The target is profilin from Lacertinae.

Target sequence: MNQTQSMLIDGLTRTKHVASAALIRIVDGNILATTPGFNIQSQALVFLQAFFKELLQVRRDGLYFKDRYYKCVRADDHSIYLKGKDNGVILAKTGTFIVVGTYAQGMYPSVCVEAVEKLADYFRAKGN

Starting nanobody, numbered sequentially along its chain: QVQLQESGGGLVQPGGSLRLSCAASGFTFSGAAMSWVRQAPGEGREWVSGIGAVFGDIDYADSVKGRFTIARDNVKNTLYLLMDSLKSDDTAVYYCAKGGRYANYLDIEKYDSWGQGTQVTVSS

Backbone model:
């Protein structure tokens, strides 16, 4: 596990509006870093398929994640934003990674989006 | 071209009410973070309230919470600030501002477009 990747992922929670986060490697779907207690190993393929195979379908119909339905509020080649009842999932794709961030009840989705997207921009600037 | 035009300011007695409007054009209104920011004479800019992009999440500065209400009308492309229980401390020029694509509305340094402002004066 890359120490820098772990520090960057854990750092997202310091915004107070990212409940959980993870870094997925696109080539094999492996979880390279995650915040404590956020276990998404079985769901990484769902996010990869959303970006690479099912983008229009996700935009139209939303997505199930951990047996909960999320409405899609944005989907394009780089970003998928998902809204549940009182929580949400923010995905940002780079050339190498998918950055995953969640927000929970009482958190501001816009702050979570900014944190996740800025980290994705950081990776893109590093050639990833 | 992005254009933001505020209106509805004026002179009001303490305890009174005003509604500010910001007519917006030149961008996808519902997809932008929008805020009200005010500036009193001789002071820095103070964030008042904002609505987040895409999700529409709302927050207020502690100094106005419970007295002010932000609203967005996506049919009319208009942002509103309903101000109740006005105090002399609310006297300022009120600006409508637009954030970037995914900037949060709390980050005033990331706003990319500003209106000309509308004066609100609360006289004792």
């Amino acid at each position: 596990m890359n120490q820098t990747q772990s520090m960057l992922i854990d750092g997202l929670t310091r915004t107070k509006h990212v409940a959980s986060a993870a870094l997925i490697r696109i080539v094999d779907g492996n979880i390279l870093a995650t915040t404590p207690g956020f276990n998404i190993q079985s769901q990484a393929l769902v996010f990869l398929q959303a970006f690479f195979k099912e983008l229009l379908q996700v935009r139209r119909d939303g997505l199930y994640f951990k047996d909960r339905y999320y409405k899609c509020v944005r989907a394009d080649d780089h970003s998928i934003y998902l809204k549940g009842k009182d929580n949400g999932v923010i995905l940002a794709k780079t050339g190498t990674f998918i950055v995953v961030g969640t927000y929970a009840q009482g958190m501001y989705p816009s702050v979570c989006v900014e944190a996740v997207e800025k980290l994705a921009d950081y990776f893109r600037a590093k050639g990833n | 071209q992005v254009q933001l035009q505020e209106s509805g300011g004026g002179l009001v007695q303490p305890g009174g009410s005003l509604r500010l409007s910001c007519a917006a054009s030149g961008f996808t209104f519902s997809g932008a973070a929008m805020s009200w920011v005010r500036q009193a004479p001789g002071e820095g800019r103070e964030w008042v309230s904002g609505i987040g992009a895409v999700f529409g999440d709302i927050d207020y500065a502690d100094s106005v919470k419970g007295r002010f209400t932000i609203a967005r009308d996506n049919v009319k492309n208009t942002l509103y600030l309903l101000m109740d229980s006005l105090k002399s401390d609310d006297t300022a020029v009120y600006y409508c501002a637009k954030g970037g694509r995914y900037a949060n509305y709390l980050d005033i340094e990331k706003y990319d477009s500003w209106g000309q402002g509308t004066q609100v004066t609360v006289s004792s």

All the structures and binding effects described here are computed predictions, not measurements.

What does A103Y do in the binder's CDR3 loop?

Prediction: The effect is negative, so the starting design remains the incumbent, the best design so far. Binder A103 only grazes target E114, and the tyrosine variant has no reliable modelled pose. There may be too little room here for a large ring.

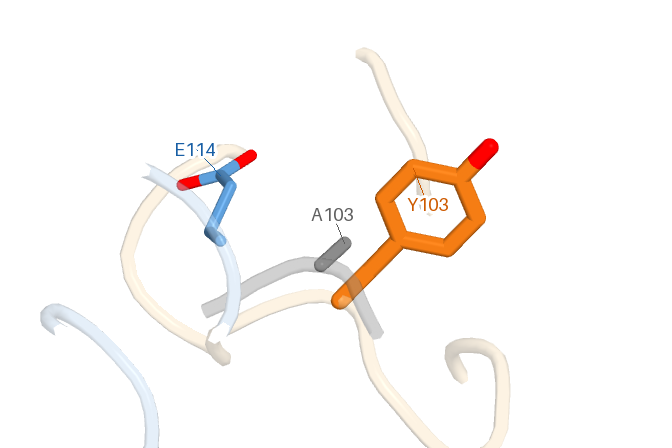
A103Y near target E114, with the old side chain in gray, the new one in orange and target residues in blue. In every panel, a dashed line is a polar contact in that particular model; some don't hold up in repeat predictions, and the text doesn't count them.

How does F55L, in CDR2, compare?

Prediction: The effect is neutral, and the incumbent stays. Binder F55 rests against a largely hydrophobic patch of target V73, Y81, K83, I90, Y103, P109 and V113. The smaller leucine keeps the packing with V73 and P109 and makes a backbone hydrogen bond to K83.

Elsewhere, binder R101 trades an unfavorable approach to target R74 for a salt bridge with target D121, and binder Y102 gains contact with target E114 and K118. These changes may offset the lost packing.

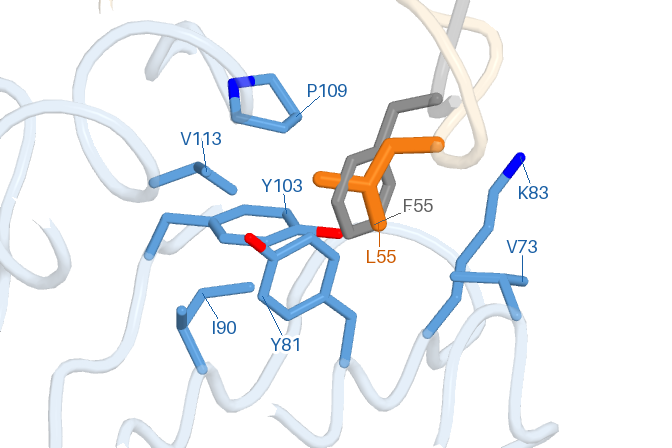
F55L among target V73, Y81, K83, I90, Y103, P109 and V113.

What happens with D57I, also in CDR2?

Prediction: This substitution has a strongly negative effect. Binder D57 lies against target P109 and hydrogen bonds to both the side chain and backbone of target S110. An isoleucine side chain can make neither bond, which probably explains the loss, though the variant cannot be placed with confidence.

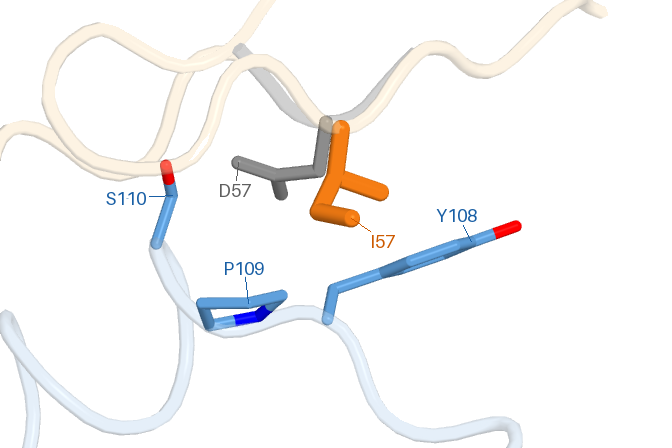
D57I laid onto the incumbent's pose, beside target Y108, P109 and S110.

How does N104V fare in CDR3?

Prediction: Its effect is negative. Binder N104 touches target E114 and forms a hydrogen bond with it. Valine replaces the polar amide with a branched hydrocarbon that may suit this spot less well in shape or polarity, but there is no dependable pose to check.

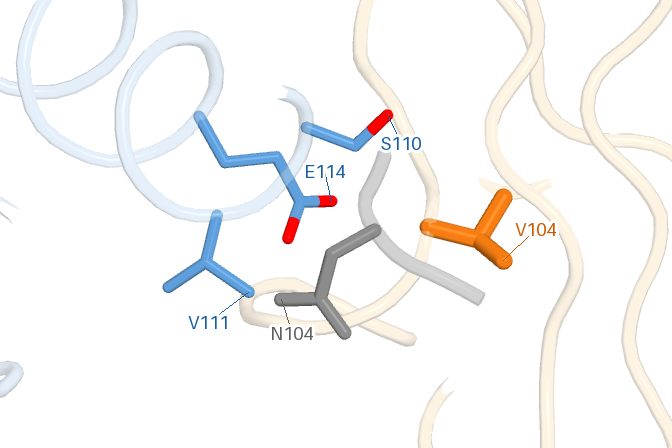
N104V with target S110, V111 and E114.

What about Y105S, one position along?

Prediction: The effect is large and negative. Binder Y105 sits against target S110, and serine keeps a hydroxyl while giving up the aromatic ring. The variant's binding mode is uncertain, but the result suggests that the ring supplies useful packing.

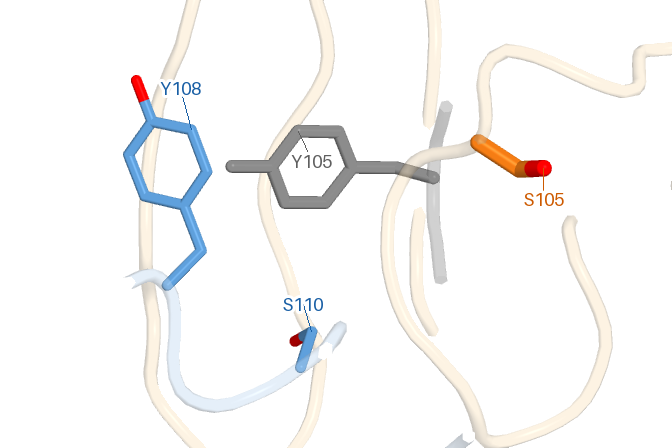
Y105S overlaid on the incumbent's pose, with target Y108 and S110.

What does the CDR3 substitution D107F do?

Prediction: It has a negative effect. Binder D107 is close to target E114, so removing its negative charge might be expected to ease repulsion. Instead the phenylalanine variant lacks a convincing pose, and the original contact does not explain why.

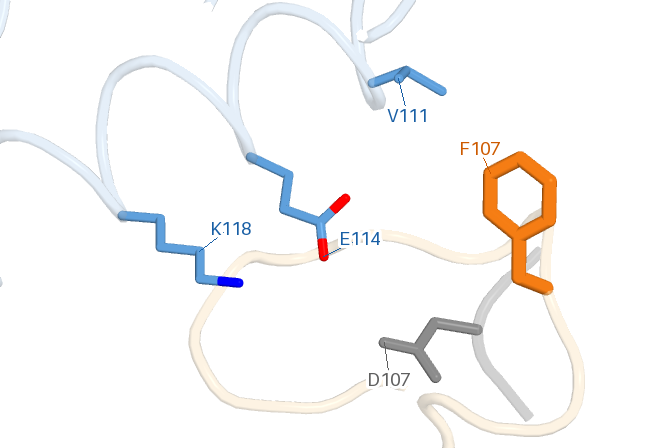
D107F near target V111, E114 and K118.

Back in CDR2, how does G52L turn out?

Prediction: A strongly negative effect follows. Binder G52 makes only glancing contact with target S110, and the leucine variant cannot be positioned reliably. Glycine takes up minimal space and allows unusual backbone angles, either of which could matter here.

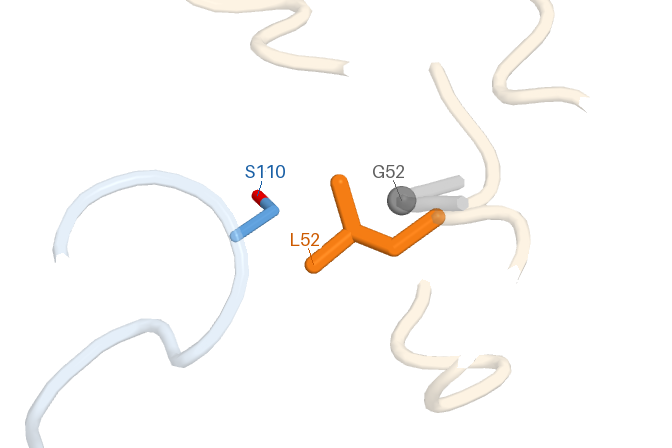
G52L beside target S110.

What does N104H bring to CDR3?

Prediction: The effect is negative. Histidine can form hydrogen bonds, as binder N104 does with target E114, but its ring is bulkier and holds its polar atoms differently. With no trustworthy pose, the tentative reading is that polarity alone cannot replace asparagine's fit.

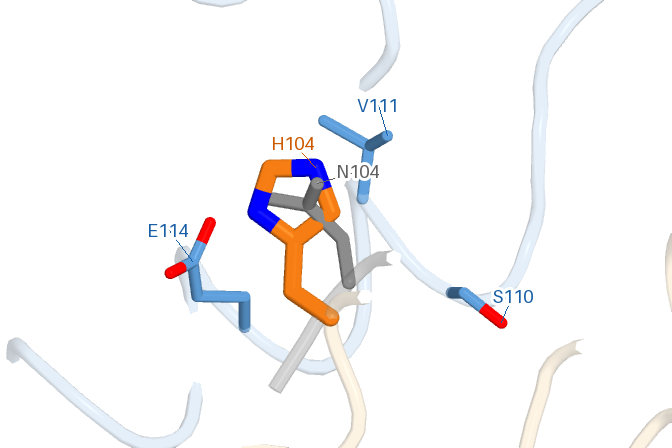
N104H alongside target S110, V111 and E114.

How does the binder respond to D57E?

Prediction: This trial comes out negative. Glutamate keeps the charge of binder D57 but adds a methylene group, which could move the carboxylate out of position for the hydrogen bonds to target S110. The new geometry is unresolved, yet the milder loss than with isoleucine suggests that both chemistry and reach matter.

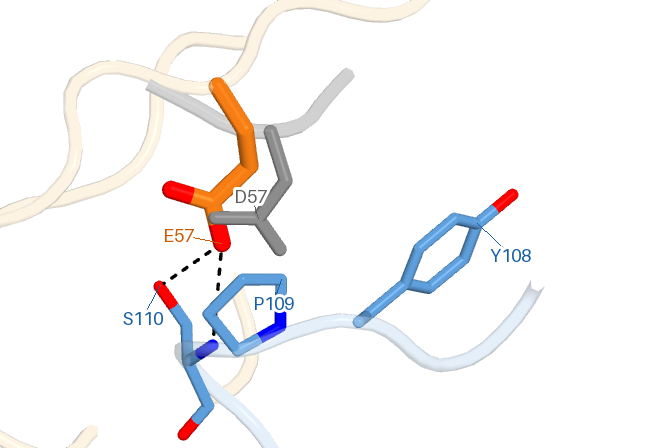
D57E with target Y108, P109 and S110.

And G52S?

Prediction: The effect is negative, though less so than for leucine. Even this small side chain, added where binder G52 brushes target S110, leaves the pose uncertain. The trend fits a tight space in which larger residues cost more.

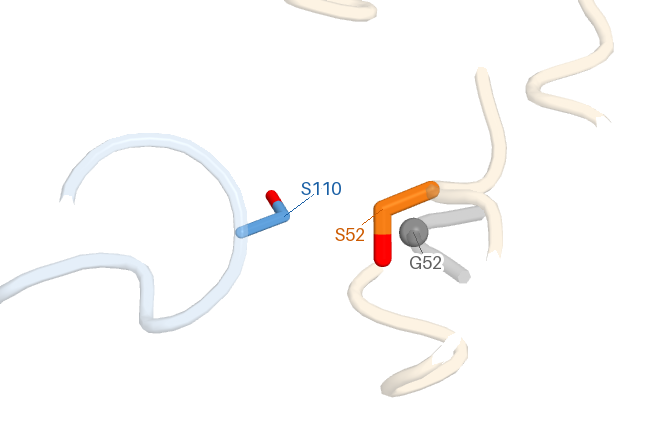
G52S next to target S110.

What follows from N104P?

Prediction: Proline's effect is negative. It removes the amide with which binder N104 meets target E114, and it also restricts the backbone and removes its NH. No firm pose emerges to separate these possible causes.

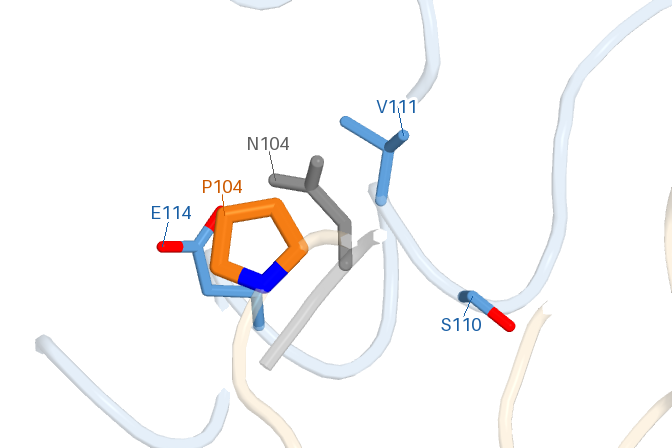
N104P near target S110, V111 and E114.

What does K110D do, further along CDR3?

Prediction: The effect is positive, and this variant becomes the incumbent. Binder K110 places a positive charge near target K118, whereas D110 forms a salt bridge with that lysine. Turning repulsion into attraction probably outweighs the aspartate's proximity to the similarly charged target E114.

Other contacts shift too. Binder L106 gains packing with target V111, and binder R101 is no longer close to target R74. Binder N104 loses its hydrogen bond to target E114, so that bond seems unlikely to be the whole reason asparagine is preferred.

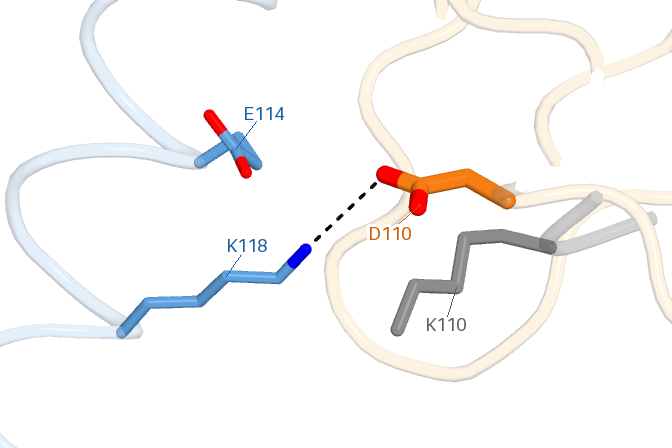
K110D with target E114 and K118.

With K110D carried forward, how does F55W fare?

Prediction: The substitution has a strongly negative effect. In the incumbent, binder F55 nestles against target V73, Y81, I90, Y103, P109 and V113. The tryptophan variant yields no reliable pose. Since leucine is tolerated in the earlier trial, the patch may accept a smaller hydrophobic group but lack room for a double ring.

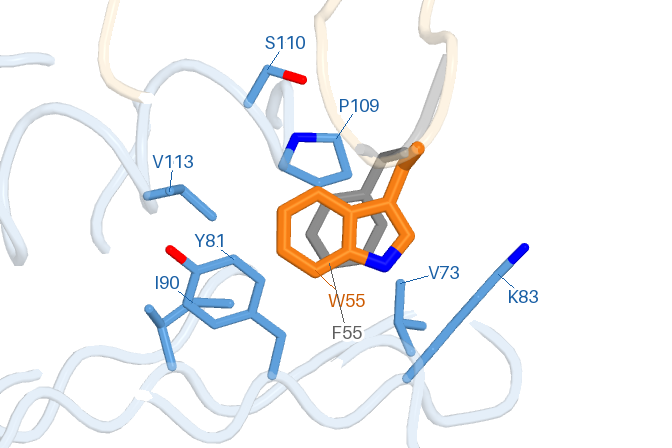
F55W laid onto the incumbent's pose, among target V73, Y81, K83, I90, P109, S110 and V113.

What is the result of N104K on the same incumbent?

Prediction: The effect is negative, by a wide margin. Binder N104 now lies against target V111 and E114. Lysine could in principle pair with that glutamate, but the variant has no well-defined placement. Together with valine, histidine and proline, it points to a site that suits asparagine's compact, neutral, polar shape.

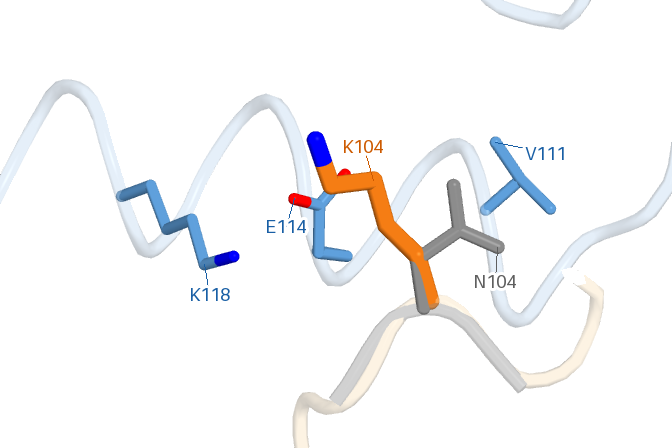
N104K overlaid on the incumbent's pose, near target V111, E114 and K118.

How does Y105F compare?

Prediction: Its effect is strongly positive, making K110D + Y105F the incumbent. Binder Y105 contacts target S110 and V111, while F105 settles against target Y108 and V111. Binder D57 also gains contact with target Y108.

Phenylalanine is tyrosine without the hydroxyl, and losing that polar group may let the ring sit more comfortably on this nonpolar surface. That reading also fits Y105S, which keeps a hydroxyl, loses the ring and does much worse.

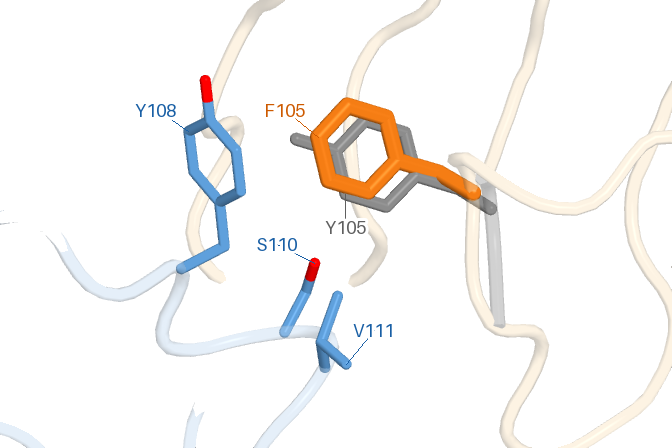
Y105F with target Y108, S110 and V111.

What happens next door in CDR3, with L106R?

Prediction: A large negative effect leaves the incumbent in place. Binder L106 rests on target Y108 and V111. Arginine keeps contact with Y108 and adds a hydrogen bond to target H17, but loses V111. The new bond apparently cannot make up for lost hydrophobic packing and a charge placed beside a nonpolar patch.

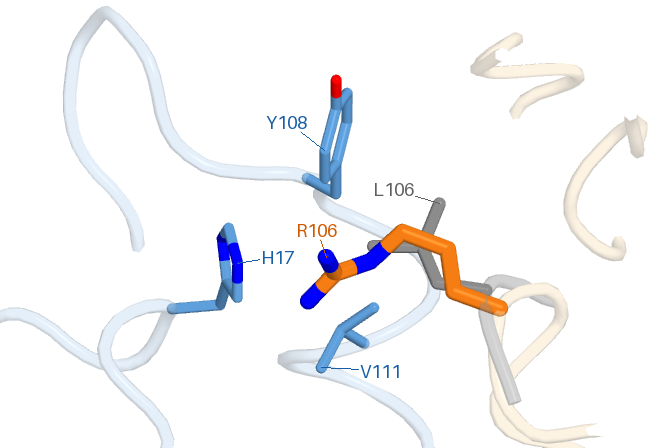
L106R with target H17, Y108 and V111.

The best design of the series is Y105F + K110D. Its predicted binding is far better than that of the starting nanobody, although confidence in the modelled interface is only moderate.

Final sequence: QVQLQESGGGLVQPGGSLRLSCAASGFTFSGAAMSWVRQAPGEGREWVSGIGAVFGDIDYADSVKGRFTIARDNVKNTLYLLMDSLKSDDTAVYYCAKGGRYANFLDIEDYDSWGQGTQVTVSS

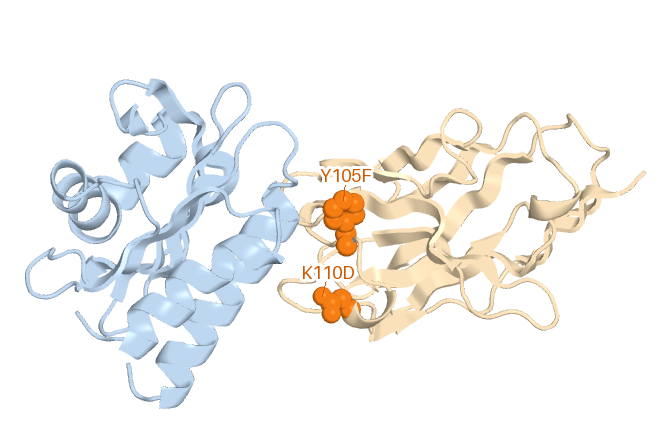
The whole final complex, with the target in pale blue, the binder in pale orange and the side chains of Y105F + K110D as orange spheres.

For this profilin, the predictions favor hydrophobic contact in two areas. In CDR2, binder F55 covers target V73, Y81, I90, P109 and V113, with binder V54 also touching Y81. Leucine does about as well at binder position 55, but tryptophan is best avoided. In CDR3, binder F105 and L106 cover target Y108 and V111. Phenylalanine is preferred to tyrosine or serine at 105, and leucine to arginine at 106.

Around these patches, the predictions favor short polar side chains: binder D57 hydrogen bonding to target S110, binder N104 against target V111 and E114, and binder D110 pairing with target K118. Binder D59 also hydrogen bonds to target Y108, and binder Y102 leans on target E117, though no trial tests either. On the binder, the modelled results argue against lengthening or removing the acid at 57, replacing N104, keeping lysine at 110, putting an aromatic ring at 103 or 107, or adding a side chain to G52.